# Mutations in a nanobody against an acyl-CoA thioester hydrolase

The target is an acyl-CoA thioester hydrolase from Pseudomonadota: MSETTAPAAPTEPRGDLCIRTLAMPADTNANGDIFGGWLLSQMDVGGGVFAAKVAKSRTVTVAIEAMNFRKAVYVGDLVSVYAHLVRIGRTSMTVRLEAWVVRRREEQPILVTDGNFTYVSIDDDGRPQPIKRDGAITT

The starting nanobody, numbered sequentially along its chain, is: QVQLVESGGGLVQPGGSLRLSCAASRSLSDFLLVGWYRQAPGKERESVASHLLGDGIDYADSVKGRFTISRDNAKNTVYLQMNSLKPEDTAVYYCTTIGLERLKRSWGQGTQVTVSS

Folding the sequences together gives this model.
């Protein structure tokens, strides 16, 4: 049986652009590097916007899984986060988020981080609720 | 599909000037990056000048002060003004863009610049 290898990085984004944000000096950690937590927060903001549109409701993040931290983010990077739906359940959905940067001296866009974020639709009291499907039941 | 058409290349003496033009098939506002690369025979293609949304204009060290990138948004055209040309500037020059939505890079067919006595 072959050794499991990391999947090849995609060469282009998949899904919908949900947020684009500039990495600033204020986003660095104590060592002057762009903080990984900042990147995760930007991905979660983007994923939350995507999930809220799909659910037509407020949503909350309940899990983050299968993260690949591929490349560092630097001050001045314009980070573009793309989202596509991996699965949708009764009250929850899992979204694949991809964070991409363009650097002027690189011919290809760079996938810096990707991962699965799971969101739950909530009502006004913060309780899980069924996700309405767009118009009609499709699955 | 983005189409990019370069023009303005040619033969020029050392110290001369040329202006390259790149007509895009779309509004320049559709691009995250517009720029110029060049490739000399037997060498890898290298960035010469670029304008990246949110980060401004950058030049290769070898052309700083001699080359200027500019644009005319009404004509969907990007320019490279090349002054004080040197034999080492001899190359095929390519216009390039990166699309804002999908980050897809596009290339022109290239225009030859030859700097020779």
């Amino acid at each position: 049986m072959s050794e499991t290898t990391a999947p090849a990085a995609p060469t282009e984004p998949r899904g919908d652009l949900c947020i684009r944000t500039l990495a600033m000096p204020a986003d660095t950690n104590a060592n002057g590097d762009i903080f990984g937590g900042w990147l995760l927060s930007q991905m979660d903001v983007g994923g939350g916007v995507f999930a809220a549109k799909v659910a037509k409701s407020r949503t909350v993040t309940v899990a983050i899984e299968a993260m690949n931290f591929r490349k560092a983010v630097y001050v001045g990077d314009l980070v573009s986060v793309y989202a596509h739906l991996v699965r949708i359940g009764r009250t929850s959905m899992t979204v694949r988020l991809e964070a991409w940067v363009v650097r002027r001296r690189e011919e290809q866009p760079i996938l810096v981080t990707d991962g699965n974020f799971t969101y739950v639709s909530i009502d006004d009291d913060g309780r899980p609720q069924p996700i309405k499907r767009d118009g009609a039941i499709t699955t | 599909q983005v189409q990019l058409v370069e023009s303005g290349g040619g033969l020029v003496q050392p110290g001369g000037s040329l202006r390259l033009s790149c007509a895009a098939s779309r509004s320049l506002s559709d691009f995250l990056l517009v720029g110029w690369y060049r490739q000399a025979p037997g060498k890898e293609r290298e960035s010469v000048a670029s304008h990246l949304l949110g980060d401004g204009i950058d030049y290769a060290d070898s052309v700083k002060g001699r080359f200027t990138i500019s644009r005319d948004n009404a004509k969907n055209t990007v320019y490279l003004q090349m002054n004080s040309l040197k034999p080492e500037d001899t190359a095929v020059y390519y216009c390039t863009t990166i699309g804002l939505e999908r980050l897809k890079r596009s290339w022109g067919q290239g225009t030859q610049v030859t700097v020779s006595s």

All the effects described here come from computing structures and scoring their binding interfaces, so neither structures nor outcomes are measured.

## Leu33→Phe

Replacing Leu33 in the nanobody's CDR1 with phenylalanine leaves predicted affinity about the same. The leucine rests against target Arg104, and the aromatic ring takes over that contact without finding another partner. The extra bulk seems to buy nothing, and the starting design remains the parent sequence.

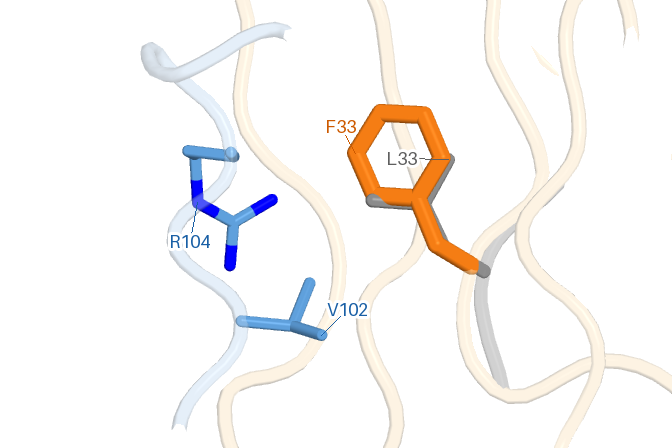
Leu33→Phe beside target Val102 and Arg104, with the old side chain in gray, the new one in orange and target residues in blue. Dashes in these pictures mark polar contacts in a single prediction; the text follows the consensus of the predictions, so the two can differ.

## Leu100→Ala

Trimming Leu100 in CDR3 to alanine is predicted to boost binding greatly. The leucine meets target Arg20 through both side-chain packing and a backbone hydrogen bond, and alanine keeps only the hydrogen bond. Elsewhere, nanobody Ser47 comes to lie against target Arg105, while nanobody Ser50 gives up its hydrogen bonding to target Arg104.

The backbone may be the useful part of position 100, with a smaller side chain letting the nanobody settle more comfortably, although the contacts alone do not account for so large a gain. Ala100 goes into the parent sequence.

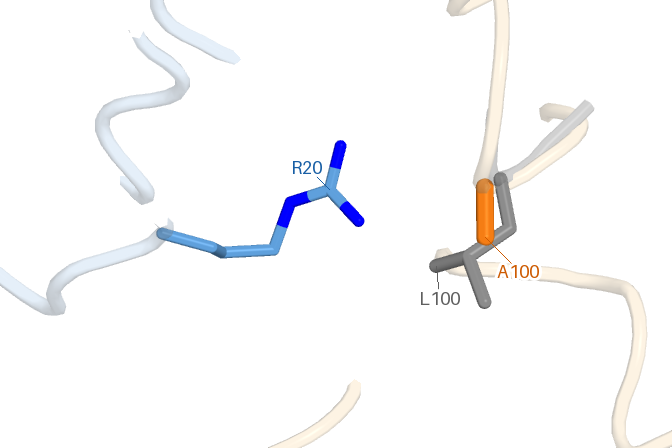
Leu100→Ala next to target Arg20.

## Arg105→Tyr

With tyrosine in place of its own Arg105, in CDR3, the nanobody is predicted to bind far worse. The arginine hydrogen-bonds to the backbone of target Glu106 and Glu107 and lies along Glu107, a natural fit for a long, positive hydrogen-bond donor at an acidic loop. The mutant cannot be placed on the target with confidence, so there are no tyrosine contacts to interpret. Arg105 looks like an anchor, and it stays.

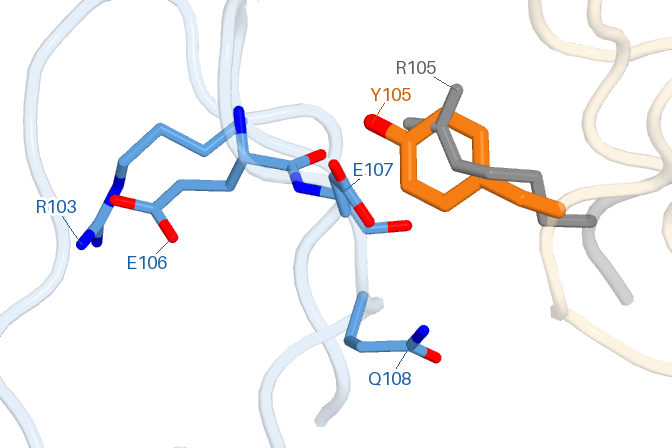
Arg105→Tyr laid onto the parent's pose, with target Arg103, Glu106, Glu107 and Gln108.

## Leu33→Met

Methionine at CDR1 position 33 is computed to be roughly neutral. In the current parent sequence, Leu33 only grazes target Val102, and the more flexible methionine makes no consistent contact with the target. Giving up such a marginal contact apparently costs little, and leucine is retained.

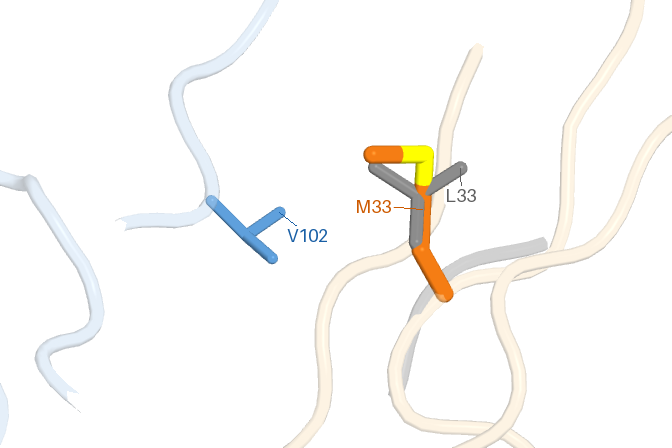
Leu33→Met near target Val102.

## Leu53→Val

The mutant with valine for Leu53 in CDR2 is about level with the parent sequence by the score. Both side chains merely brush target Leu78, so shortening one aliphatic residue to another changes little that the target sees. The mutation is not carried forward.

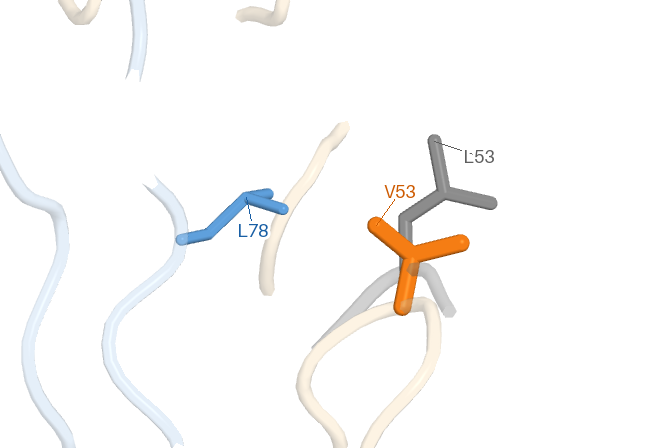
Leu53→Val alongside target Leu78.

## Arg102→Val

Predicted affinity is much lower when Arg102 in CDR3 becomes valine. The arginine reaches out to hydrogen-bond with the backbone of target Pro13 and Gly15, and it also leans on target Tyr82. Valine makes only glancing contact with target Glu12, Pro13 and Tyr82.

A short, branched hydrocarbon has neither the reach nor the donors to bond to that stretch of backbone, which probably explains the loss. The nanobody keeps Arg102.

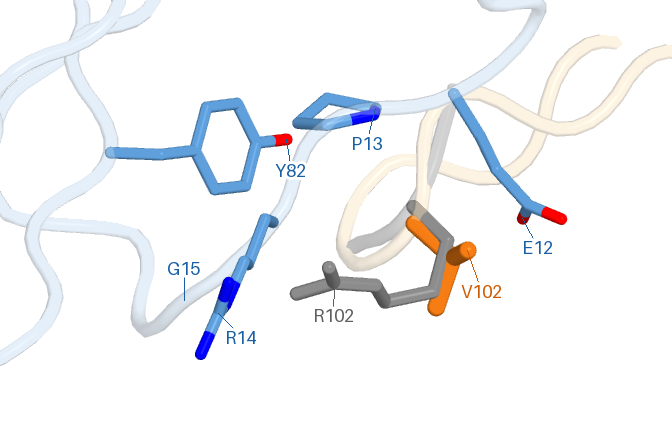
Arg102→Val with target Glu12, Pro13, Arg14, Gly15 and Tyr82.

## Leu33→Ile

Exchanging Leu33 in CDR1 for its isomer isoleucine is predicted to diminish binding. Isoleucine actually packs against target Val102, which the leucine only skims, but Ile98 in the nanobody's CDR3 loses its own contact with that valine.

The β-branched side chain may be displacing a more valuable neighbor. That would fit the neutral results for phenylalanine and methionine, neither of which costs Ile98 its contact. The parent sequence is unchanged.

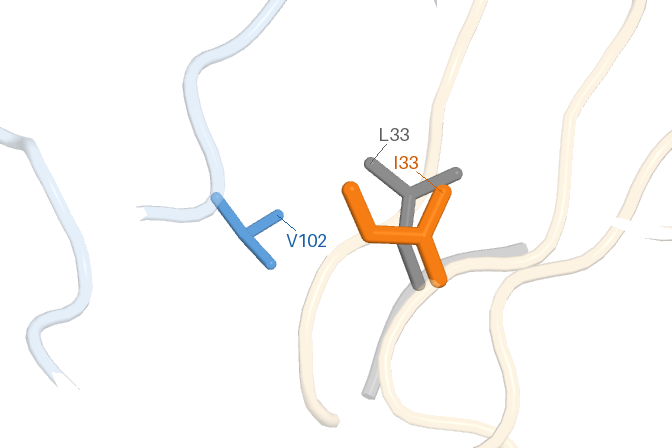
Leu33→Ile beside target Val102.

## Asp58→Asn

Converting Asp58 in CDR2 to asparagine is computed to be strongly unfavorable. The aspartate sits against target Arg104 and forms a salt bridge with target Arg105. Asparagine preserves the packing, but the salt bridge becomes an ordinary hydrogen bond.

Since the two side chains are nearly the same size and shape, the comparison points to the negative charge as what matters beside this pair of target arginines. Asp58 remains.

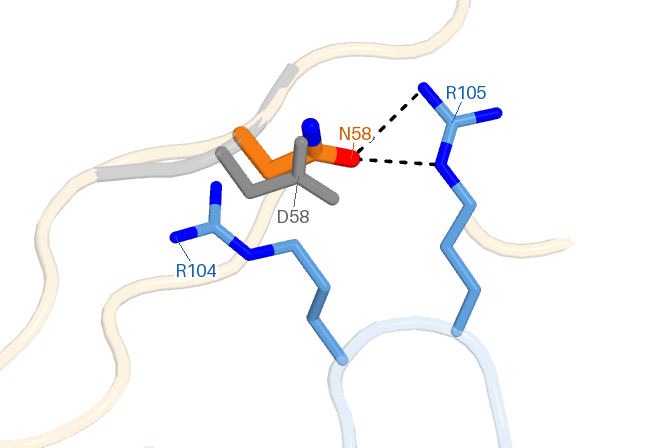
Asp58→Asn with target Arg104 and Arg105.

## Leu52→Met

The mutant carrying methionine for Leu52 in CDR2 is predicted to bind better. Both residues pack against target Leu78 and Val102, which form a hydrophobic patch on the target's strands, so no new partner explains the gain. An unbranched, flexible side chain may simply mold itself to that surface more closely. Met52 joins Ala100 in the parent sequence.

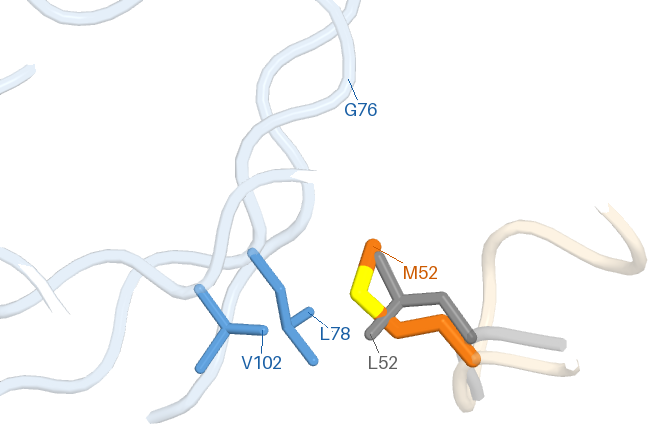
Leu52→Met with target Gly76, Leu78 and Val102.

## Arg105→Tyr again

On the background that now includes Met52, tyrosine for nanobody Arg105 is once more far inferior by the score. The parent's arginine still holds the backbone of target Glu106 and Glu107, and the mutant again yields no reliable binding geometry. The gain in CDR2 evidently cannot make up for losing this CDR3 side chain, so arginine is kept.

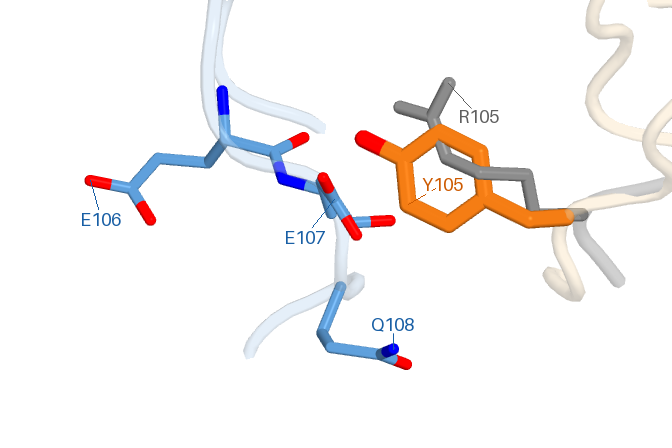
Arg105→Tyr superimposed on the parent's pose, with target Glu106, Glu107 and Gln108.

## Lys104→Arg

Changing Lys104 in CDR3 to arginine makes no appreciable difference to predicted affinity. The lysine has no persistent partner on the target, whereas the arginine forms a salt bridge with target Glu12.

An added ion pair need not help, because ordering two flexible side chains and stripping water from them can cost as much as the pairing returns. That may be the case here, and the parent sequence keeps Lys104.

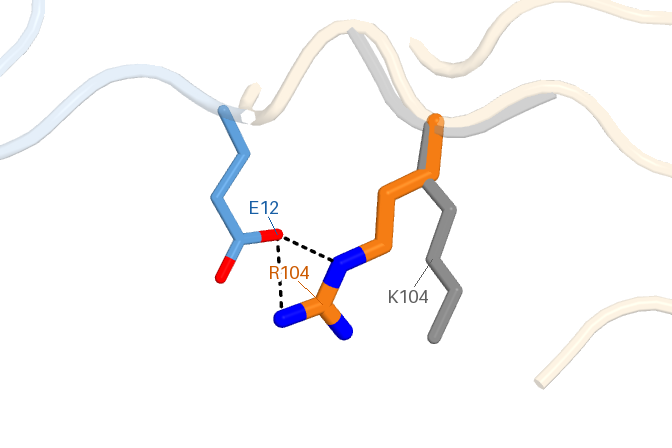
Lys104→Arg next to target Glu12.

## Arg105→Glu

Reversing the charge of nanobody Arg105 with glutamate is predicted to diminish binding severely. As with tyrosine, the modelled complex is too uncertain to read contacts from. Chemically, a carboxylate cannot donate the hydrogen bonds that arginine gives to the target backbone, and it would probably be repelled by target Glu106 and Glu107.

Neutral tyrosine also fares badly, so the loss of arginine's own interactions is the likelier common cause. The mutation is dropped.

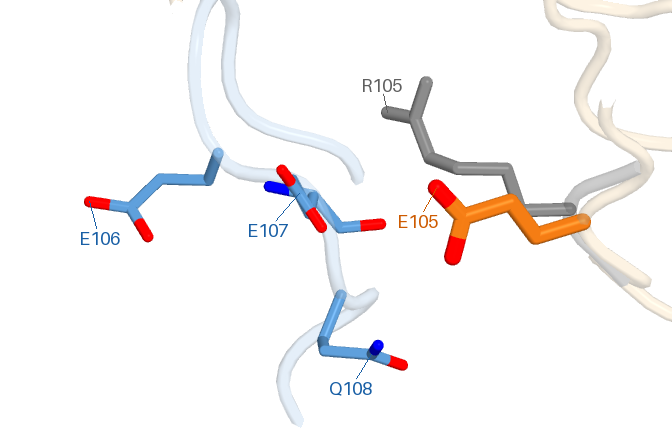
Arg105→Glu laid onto the parent's pose, with target Glu106, Glu107 and Gln108.

## Asp58→Glu

Lengthening Asp58 in CDR2 to glutamate lowers predicted affinity. Glutamate retains the packing against target Arg104 and the salt bridge to target Arg105, and it adds a salt bridge to Arg104. Nanobody Ser50 and Gly56 also gain hydrogen bonds to target Arg104, while nanobody Ser47 loses touch with target Arg105.

The interface looks richer, so the contacts do not readily explain the result. Perhaps the extra methylene forces a less favorable arrangement around the target's loop. Keeping the charge is less damaging than removing it with asparagine, but aspartate stays.

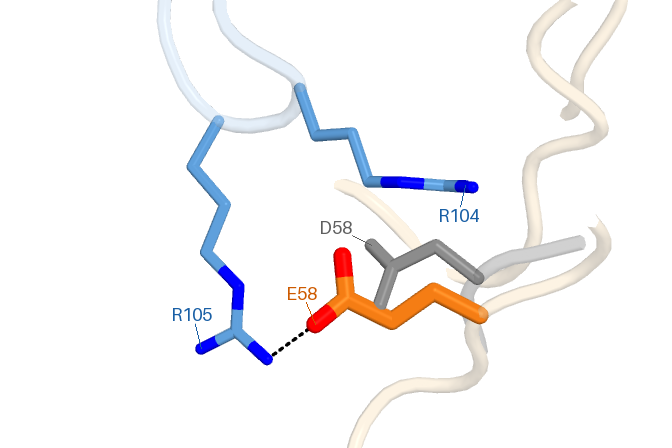
Asp58→Glu beside target Arg104 and Arg105.

## Asp58→Tyr

A tyrosine at the same CDR2 position gives a mutant predicted to bind much worse. The ring lies against target Arg104 and Arg105, but aspartate's salt bridge is gone. Target Arg105 also loses its packing with nanobody Ser47 and its backbone hydrogen bond with nanobody Tyr59.

Both uncharged replacements thus carry a large penalty, which suggests that aromatic packing on these arginines is no substitute for pairing with their charge. Asp58 is retained.

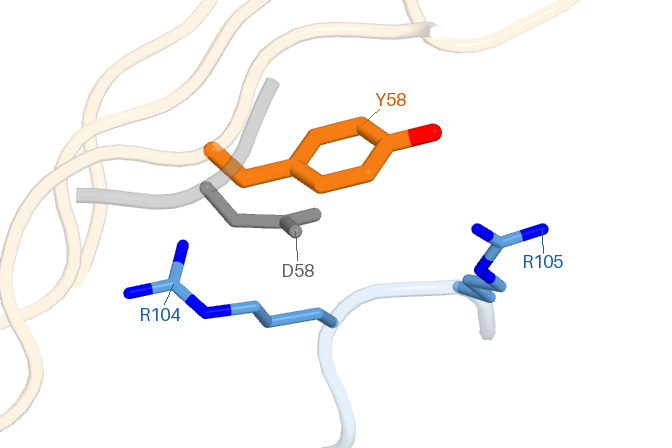
Asp58→Tyr with target Arg104 and Arg105.

## Leu32→Val

Shortening Leu32 in CDR1 to valine is computed to be favorable. The leucine contacts target Leu78 and Val102, while the valine keeps Leu78 and trades Val102 for target Arg20.

Nanobody Met52 and Ile98 already cover target Val102, so a compact side chain here may do more good against Arg20, whose aliphatic stem can serve as a packing surface. Val32 is carried forward.

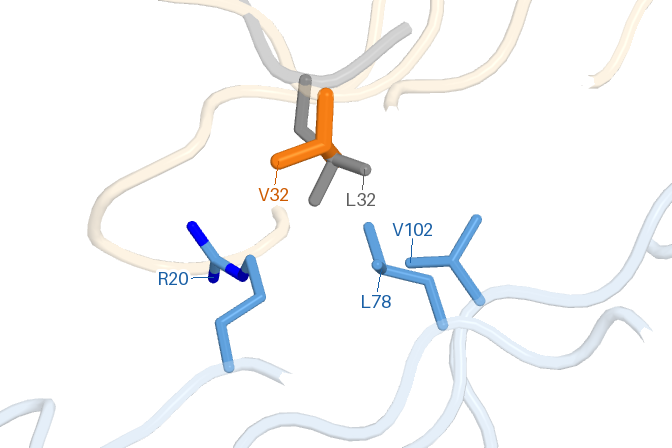
Leu32→Val with target Arg20, Leu78 and Val102.

## The resulting design and the target's preferences

The best design combines Leu32→Val, Leu52→Met and Leu100→Ala. It is far superior to the starting nanobody by the score, and its interface is predicted with confidence.

Its sequence is: QVQLVESGGGLVQPGGSLRLSCAASRSLSDFVLVGWYRQAPGKERESVASHMLGDGIDYADSVKGRFTISRDNAKNTVYLQMNSLKPEDTAVYYCTTIGAERLKRSWGQGTQVTVSS

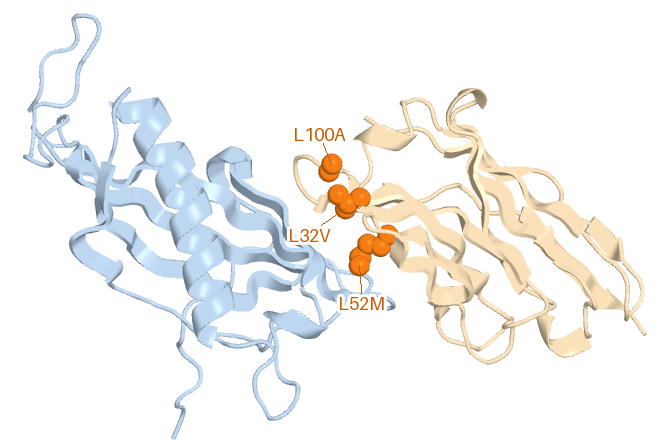
The whole final complex, with the target in pale blue, the nanobody in pale orange and the side chains changed by Leu32→Val, Leu52→Met and Leu100→Ala as orange spheres.

The predictions favor a binder that matches both the basic and the acidic part of the target's Arg104–Glu107 loop. Nanobody position 58 needs a short acidic side chain facing the arginines, with aspartate preferred to glutamate. Nanobody position 105 needs arginine to bond to the backbone of the glutamates, while framework Tyr37, Arg45 and Trp107 also engage target Glu107. Nanobody Arg102 appears to be a further anchor, where a long hydrogen-bond donor reaches the backbone of target Pro13 and Gly15.

Over the target's strands, the predictions favor well-fitted hydrophobic side chains: flexible methionine at nanobody position 52 against target Leu78 and Val102, compact valine at 32, and alanine at 100, where the backbone supplies the bond to target Arg20. Nanobody Ile98 rests on target Val102, and nanobody Leu103 nestles among target Pro13, Tyr82, Trp100, Val102 and Pro109, though no mutant tests either position.

The changes to avoid, by these predictions, are removing the charge at nanobody position 58, giving up the nanobody's arginines at 102 or 105, and placing isoleucine at 33. Phenylalanine or methionine at 33, valine at 53 and arginine at 104 are tolerated but bring no computed benefit, even when a new salt bridge forms.